Side-chain choices for a minibinder against a bacterial response regulator

The surface this binder covers is a mostly helical patch on a bacterial DNA-binding response regulator, where aromatic rings and small alanines lie among polar and charged side chains. The binder is a 64-residue minibinder that meets the patch with two helices.

Target sequence: MRRIVVDMQNALFTDAIAAALRNFDSDFEVFESELPQKTAELCGDVRADVLIAEVTSCTPWTFEDRMKTRSELKKICRRCKIVLTVDENNEKNAADRVRRAKKDGLIDGFLYGSVSSAYLAAFIDTL

Starting binder: SMAELRAAKAQAGGIRALIRKIESMLRSDKNLSREQVAAARMVKGSLQRKLRRLERRIREIEAQ

The two are predicted to dock like this:
């Protein structure tokens, strides 16, 4: 079982992502984070393989908040790969930061909000 | 069984459709970063491998 933690500001995105992952492969086990401040703890508790986290302009989903989560993960769940999602059209500054983080090796991948949930599941499967 | 065959064929159709969407995106979307192009090519390759395995399984079921 590959364990995927999902932390989205928009709860409808959480439901769509979970459904897409489960439909893509029964090997995916999906855990939903309800409190972004506790996402790293959840990842450690379930021994997450991947974190999928939305980046927005709103606390506690900001790029800075996600980098704090990354720092925590390095201590308690070092294997956990980090994939950020961002709305490239309405969050251009956050999108630039996310792209740079991938280029600098701080995260393992990113997805724009415009990709389909089917593409997202296939992307996660490659990790 | 017939149910297994129908499910496998439906899954193959979905994978083919997704591959076509990725190919279209790579041809026509000028705003993709280098990282997104590399990721999309990697995802496409993974899907093609899954499709080949699934198509072999379908042929095996049909040959029974």
């Amino acid at each position: 079982m590959r364990r995927i933690v999902v932390d989205m500001q928009n709860a409808l995105f959480t439901d769509a992502i979970a459904a897409a992952l489960r439909n893509f492969d029964s090997d995916f086990e999906v855990f939903e984070s309800e409190l972004p401040q506790k996402t790293a703890e959840l990842c450690g508790d379930v021994r997450a393989d991947v974190l999928i986290a939305e980046v927005t302009s709103c606390t506690p989903w900001t790029f800075e908040d996600r980098m704090k989560t990354r720092s925590e993960l390095k201590k308690i769940c070092r294997r956990c790969k980090i994939v950020l999602t961002v709305d490239e059209n309405n969050e251009k500054n956050a999108a630039d930061r996310v792209r740079r983080a991938k280029k600098d090796g701080l995260i393992d991948g990113f997805l724009y909000g415009s990709v389909s949930s089917a593409y997202l599941a296939a992307f996660i499967d490659t990790l | 069984s017939m149910a297994e065959l129908r499910a496998a064929k439906a899954q193959a159709g979905g994978i083919r459709a997704l591959i076509r969407k990725i190919e279209s995106m790579l041809r026509s979307d000028k705003n993709l970063s280098r990282e997104q192009v590399a990721a999309a090519r990697m995802v496409k390759g993974s899907l093609q491998r899954k499709l080949r395995r699934l198509e072999r399984r379908i042929r095996e079921i049909e040959a029974q």

All structures and binding effects here are computed, not measured. Each round makes one mutation in the best design so far, which I call the reference.

At the start, the binder's first helix places Leu18 against target Ala118 and Tyr119, and Ile22 against Tyr119. Its second helix lays Gln36, Ala39, Met42, Val43, Leu47 and Lys50 across a surface that includes target Phe24, Phe110, Tyr112, Tyr119, Ala122, Phe123, Asp125 and Thr126.

Round 1 is V43W, in the second helix. If this mutation is made, the binder is predicted to bind the target far worse. Val43 nestles against target Tyr119, Ala122 and Phe123, whereas the tryptophan variant cannot be placed on the target with confidence. The likely reason is that a space suited to valine has no room for an indole ring. Val43 stays.

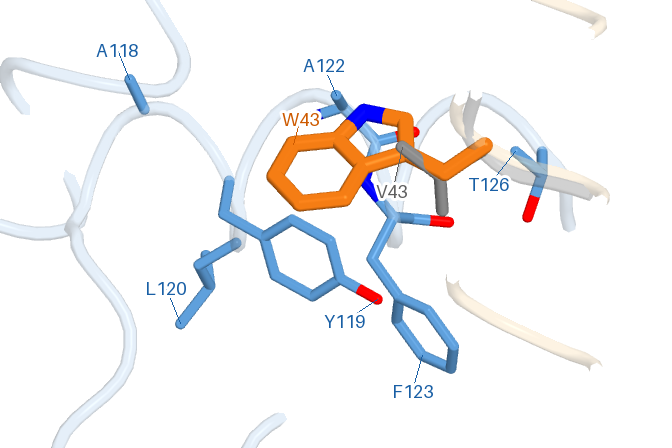
V43W laid onto the earlier pose near target Tyr119, Ala122 and Phe123, with the old side chain gray, the new one orange and target residues blue. In every panel, a dashed line is a polar contact in that particular model; the description keeps to bonds found in a majority of the models.

Round 2 is A39K, one turn earlier on that helix. With it in place, predicted binding rises sharply. Ala39 touches only target Phe123, while lysine keeps that contact and adds a hydrogen bond to target Thr126. Lysine plausibly suits the spot because its hydrocarbon stem can lie along a ring while its amine reaches a polar partner.

The binder also shifts on the target. Its Ser46 now meets target Ala122 and Asp125, and its Arg49 forms a salt bridge with Asp125, while binder Gln36 leaves target Tyr112 and binder Leu47 leaves target Phe24. The gain may therefore owe something to the whole rearrangement. The A39K variant becomes the reference.

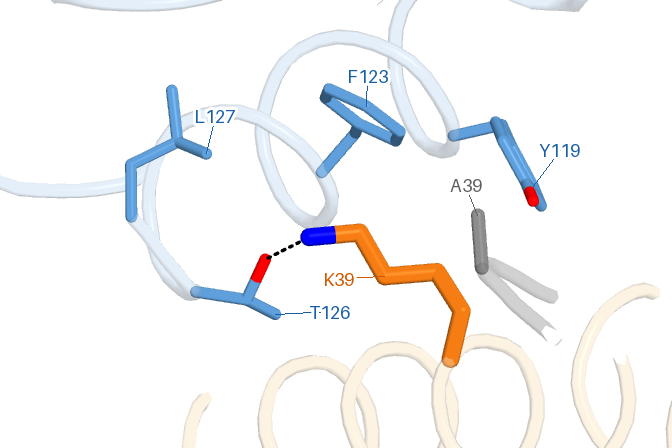
A39K with target Tyr119, Phe123, Thr126 and Leu127.

Round 3 is Q11T, in the first helix. This change greatly decreases the binder's predicted affinity. Gln11 only grazes target Asn23, yet the threonine variant has no reliable bound arrangement. So faint a contact does not explain so large a loss, although threonine's shorter reach or the poor fit of its beta-branched side chain in a helix could contribute. Gln11 is kept.

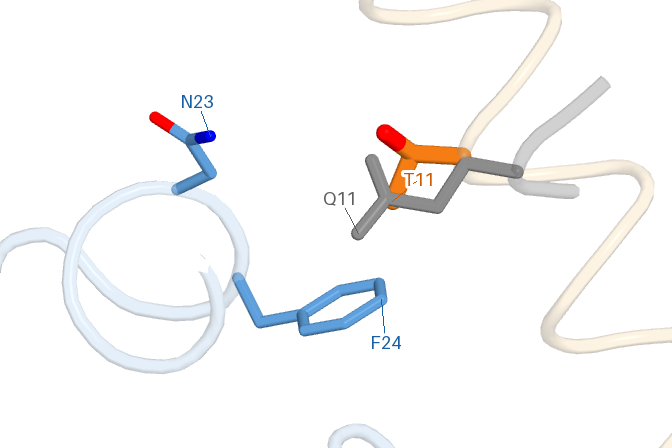
Q11T beside target Asn23 and Phe24.

Round 4 is R53Y, farther along the second helix. Modelled engagement of the target wanes in this variant. Arg53 donates a hydrogen bond to the backbone of target Phe24 and pairs with the charge of Asp25, both in a loop. Tyrosine makes no lasting contact, and binder Lys50 also loses its hydrogen bond to the backbone of target Asn23. These losses together may loosen the hold on the loop, and the reference is unchanged.

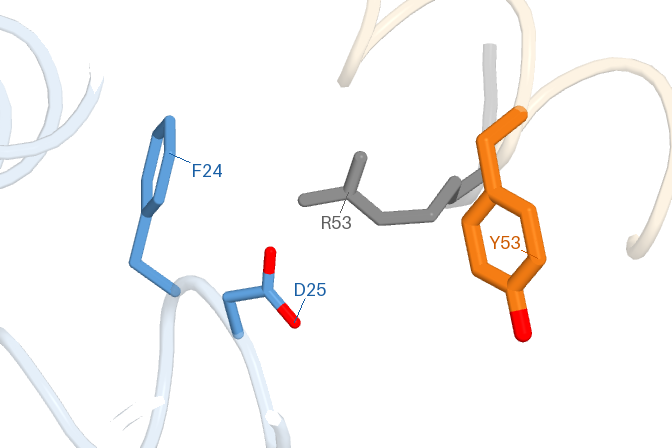
R53Y beside target Phe24 and Asp25.

Round 5 is L18E, in the first helix. If it is made, the binder is expected to bind far better. Leu18 offers purely nonpolar contact with target Ala118 and Tyr119. Glutamate still leans on Tyr119 and adds a hydrogen bond to Ser116, in a target loop. Elsewhere, binder Gln11 gains a hydrogen bond to the backbone of target Asn23, and binder Leu47 settles against target Ala118.

My reading is that this site suits a side chain with a nonpolar stem for the ring and an acceptor at its tip for the serine. L18E is carried forward alongside A39K.

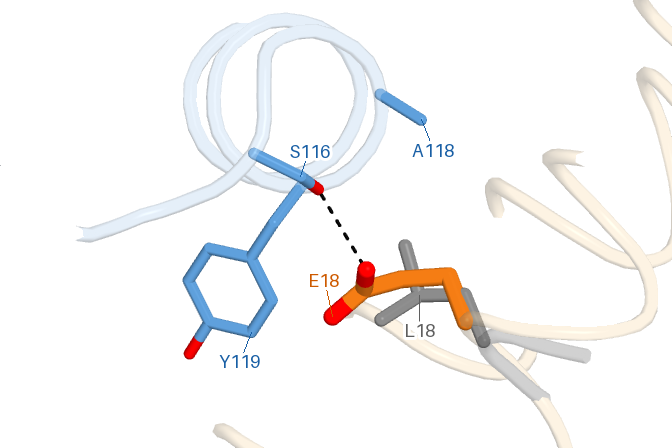
L18E with target Ser116, Ala118 and Tyr119.

Round 6 is S46W, in the second helix. With tryptophan there, predicted binding falls steeply. Ser46 sits against target Ala122 and Asp125 and hydrogen bonds to the aspartate. The variant yields no trustworthy complex, which suggests that the binder helix passes too close to the target here to admit a large ring. Ser46 stays.

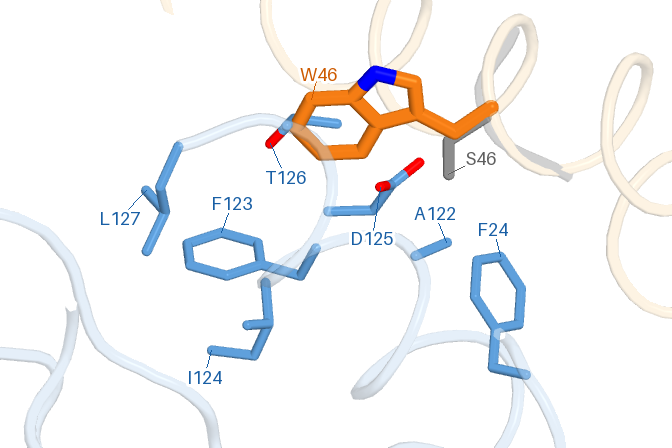
S46W laid onto the earlier pose near target Phe24, Ala122, Asp125 and Thr126.

Round 7 is R53F, a change that leaves the binder's computed affinity about where it was. Phenylalanine gives up the arginine's hydrogen bond to the target Phe24 backbone and its salt bridge with Asp25, and finds no stable partner of its own. Those bonds seem to be worth little in this reference, perhaps because water competes well for polar groups at the edge of an interface. The reference keeps Arg53.

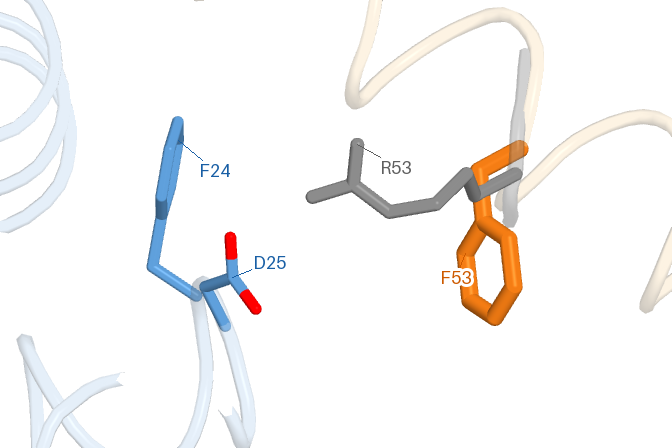
R53F beside target Phe24 and Asp25.

Round 8 is E35Y, early in the second helix. The variant's predicted engagement of the target weakens. Glu35 forms a salt bridge with target Lys102, and tyrosine merely rests against that lysine. Contact survives while the charge pairing disappears, so the negative charge is probably what this position contributes. Glu35 is retained.

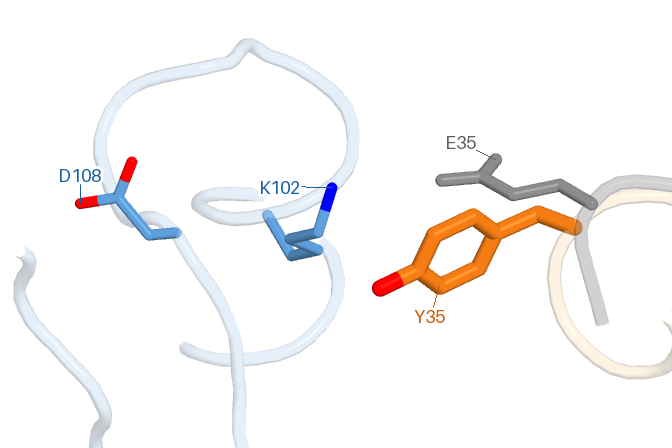
E35Y with target Lys102 and Asp108.

Round 9 is I61L, near the binder's C-terminus. If this swap is made, the binder is predicted to bind about equally well. Neither residue stays in touch with the target, and the two match in size and are similarly hydrophobic, so the interface has little reason to respond. The mutation is not carried forward.

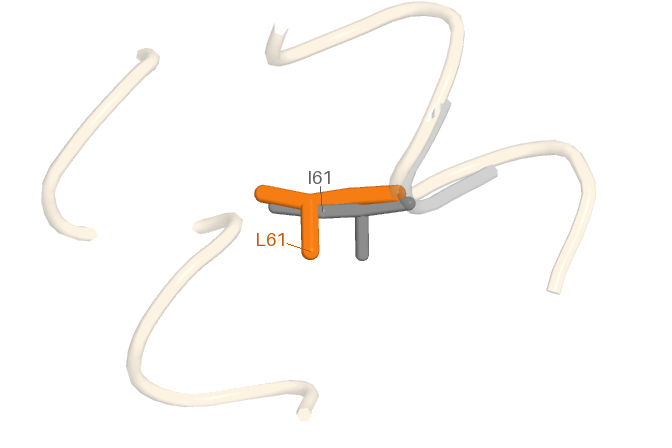
I61L, with no target residue near enough to be drawn.

Round 10 is R53K. With lysine in place, computed binding stays level. The positive charge is preserved, but lysine does not maintain the arginine's bonds to target Phe24 and Asp25, possibly because it is shorter and lacks the broad guanidinium group. As with phenylalanine, those bonds appear dispensable in this background. Arg53 remains.

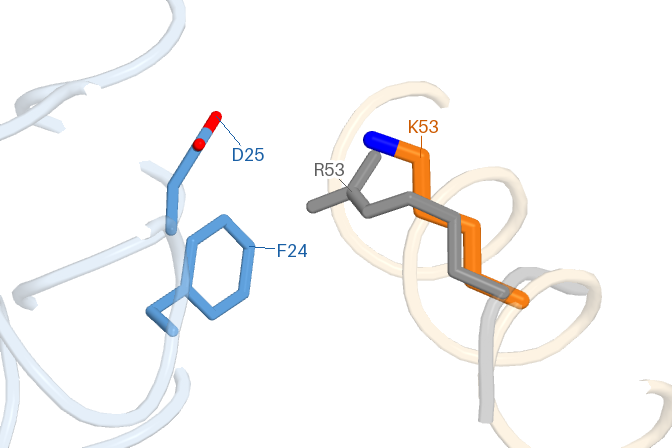
R53K beside target Phe24 and Asp25.

Round 11 is S46M, which lowers the binder's predicted affinity a great deal. Serine's close fit against target Ala122 and Asp125 gives way to a complex that cannot be modelled with confidence. Methionine is slimmer and more flexible than tryptophan, but it is still much longer than serine and has no hydroxyl to offer Asp125. Either difference could be responsible, and the serine is kept.

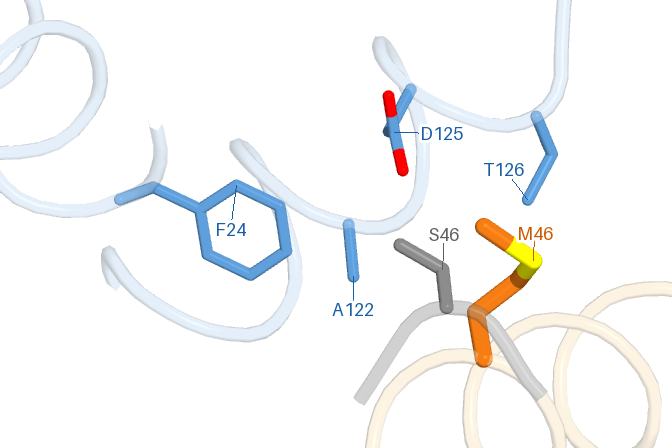
S46M with target Phe24, Ala122, Asp125 and Thr126.

Round 12 is E18V. Engagement of the target is predicted to decline. Valine holds on to the contact with target Tyr119 but cannot hydrogen bond to Ser116. Both leucine and valine touch the tyrosine and both rank below glutamate, which supports the idea that the polar tip supplies the advantage. Glu18 stays in the reference.

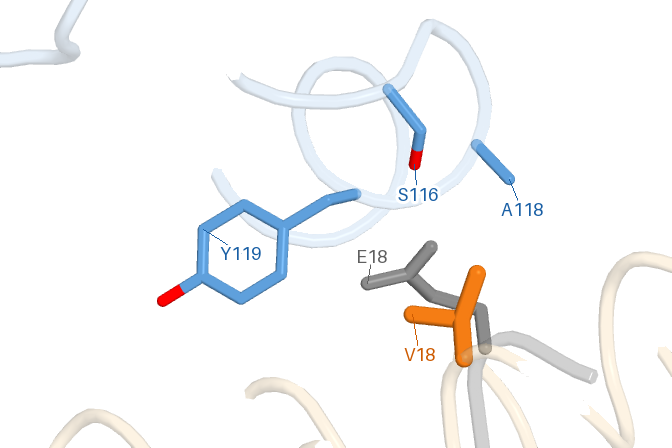
E18V with target Ser116, Ala118 and Tyr119.

Round 13 is R53Y again, now in a binder carrying Glu18. If it is made here, the binder is expected to bind about as well as the reference. Tyrosine once more drops the bonds to target Phe24 and Asp25 without replacing them. Unlike in round 4, binder Lys50 does not lose its hydrogen bond to target Asn23, which may account for the milder result. The cost of a mutation can depend on the rest of the design. Arg53 is left in place.

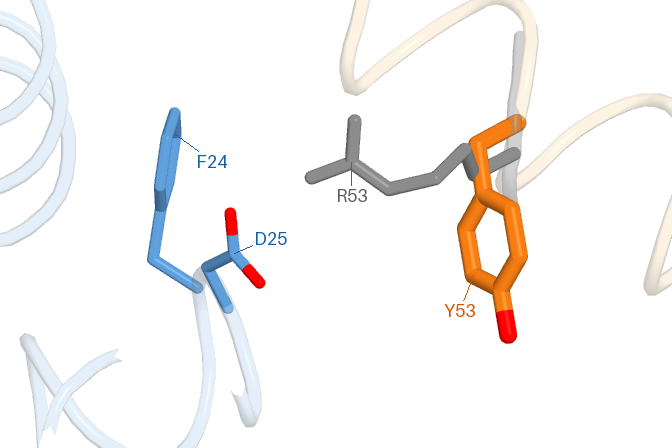
R53Y shown with target Phe24 and Asp25.

Round 14 is M42H, in the second helix. With histidine at this position, modelled binding falls. Both side chains lie against target Thr126, so the contacts alone do not explain the drop. A flexible, nonpolar methionine may simply mould to the threonine better than a rigid, more polar ring can. Met42 stays.

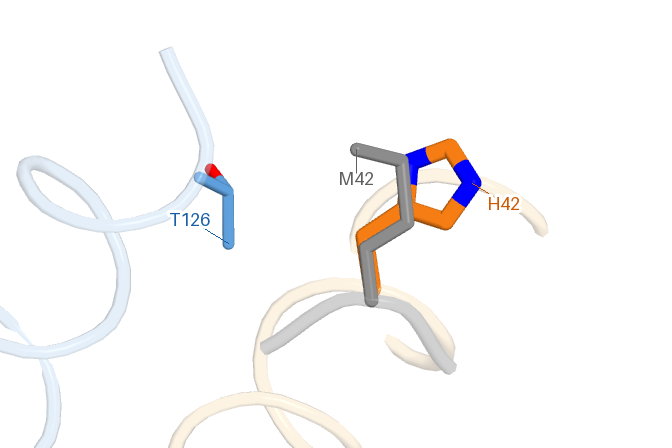
M42H beside target Thr126.

Round 15 is K50M, also in the second helix. This change decreases the binder's predicted affinity. Lys50 lies against target Phe24 and hydrogen bonds to the backbone of Asn23 and Phe24. Methionine preserves the nonpolar contact but has no amine for the hydrogen bonds. Loops often expose backbone carbonyls, and supplying them with a donor appears to be useful here. Lys50 is kept.

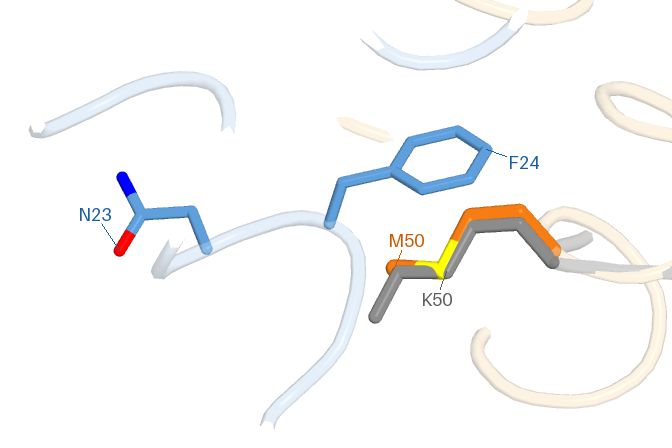
K50M with target Asn23 and Phe24.

Round 16 is V43Y. The variant's computed engagement of the target drops off severely. Where valine fits among target Tyr119, Ala122 and Phe123, tyrosine leaves the binder without a convincing placement. This echoes the tryptophan result in the starting design and strengthens the inference that the site is too tight for a large aromatic residue. The reference keeps Val43.

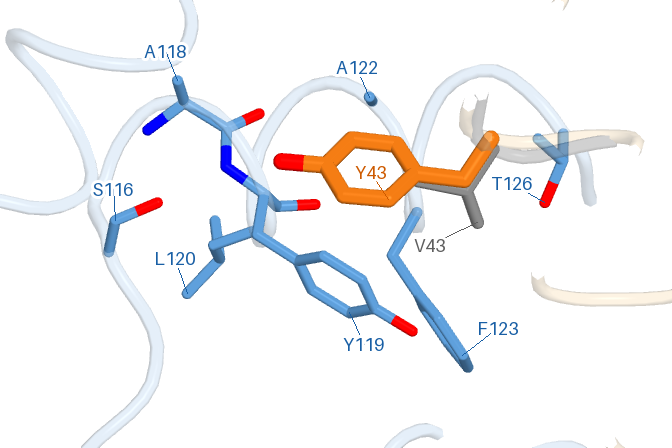
V43Y laid onto the earlier pose near target Tyr119, Ala122 and Phe123.

Round 17 is S46I. If isoleucine goes in, the binder is predicted to bind far worse. It still touches target Ala122 and Asp125, and binder Lys39 even gains packing against target Thr126, but the hydrogen bond to Asp125 is gone. Pressing a nonpolar group against a carboxylate is probably costly. All three replacements for Ser46 add bulk and remove the hydroxyl, so the two effects cannot be separated. Ser46 stays.

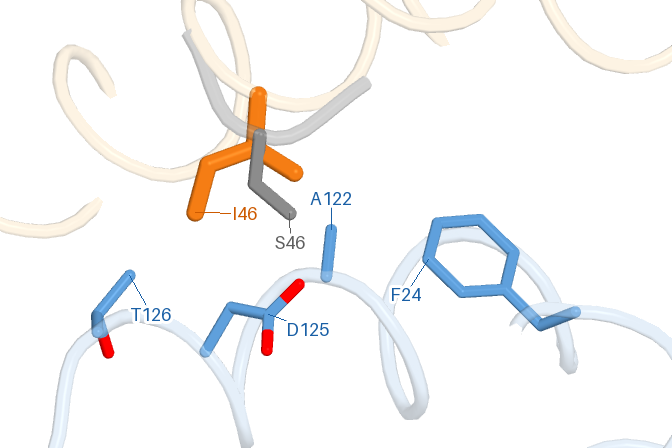
S46I with target Phe24, Ala122, Asp125 and Thr126.

Round 18 is Q11Y. With it in place, predicted binding holds roughly steady. Gln11 hydrogen bonds to the backbone of target Asn23, while tyrosine rests on Asn23 and bonds to the backbone of Phe24. One link to the loop seems to substitute for another, consistent with a position that accepts long hydrogen-bonding side chains more readily than threonine. The reference retains Gln11.

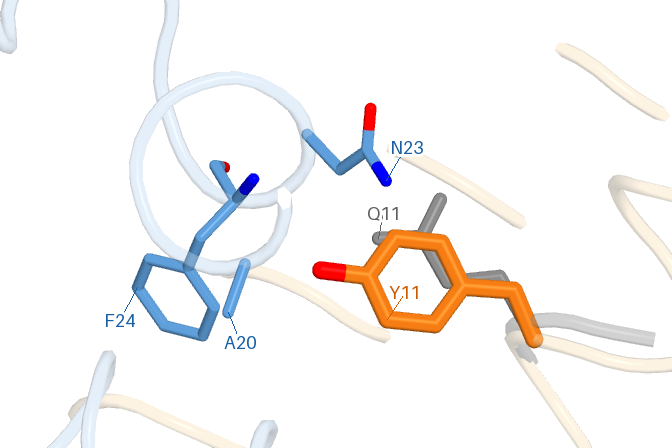
Q11Y with target Ala20, Asn23 and Phe24.

The best design of the series is the starting binder with A39K and L18E. Its predicted binding is far better than that of the start, and its interface is modelled with confidence.

Final binder: SMAELRAAKAQAGGIRAEIRKIESMLRSDKNLSREQVAKARMVKGSLQRKLRRLERRIREIEAQ

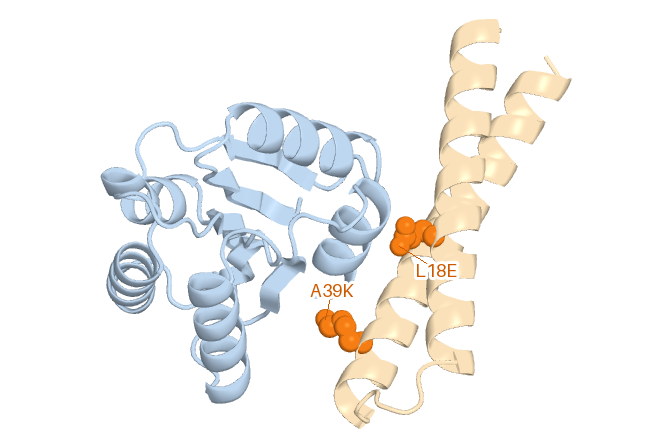
The whole final complex, with the target pale blue, the binder pale orange and the side chains that differ from the start, Glu18 and Lys39, as orange spheres.

Against this target, the predictions favor a compact centre. Binder Val43 fits among target Tyr119, Ala122 and Phe123, and binder Ser46 offers a small hydrogen-bonding side chain to Asp125. Binder Ile22, Met42 and Leu47 provide the surrounding nonpolar contact, though of these only Met42 is varied here.

Around that centre, they favor long side chains whose polar tips find partners: Lys39 for target Thr126, Glu18 for target Ser116, Glu35 for target Lys102, and Lys50 for the target backbone at Asn23 and Phe24. Binder Arg49 adds a salt bridge to target Asp125 whose worth is untested. There is more freedom at binder position 11, where glutamine and tyrosine both serve, at position 53 once Glu18 is present, and for a conservative swap at position 61.

What the predictions penalize most is a large aromatic residue at binder position 43, a bulkier nonpolar one at 46, or threonine at 11. They also disfavor histidine at 42 and the loss of the charged tips at 18, 35, 39 and 50, even when the replacement still touches the target.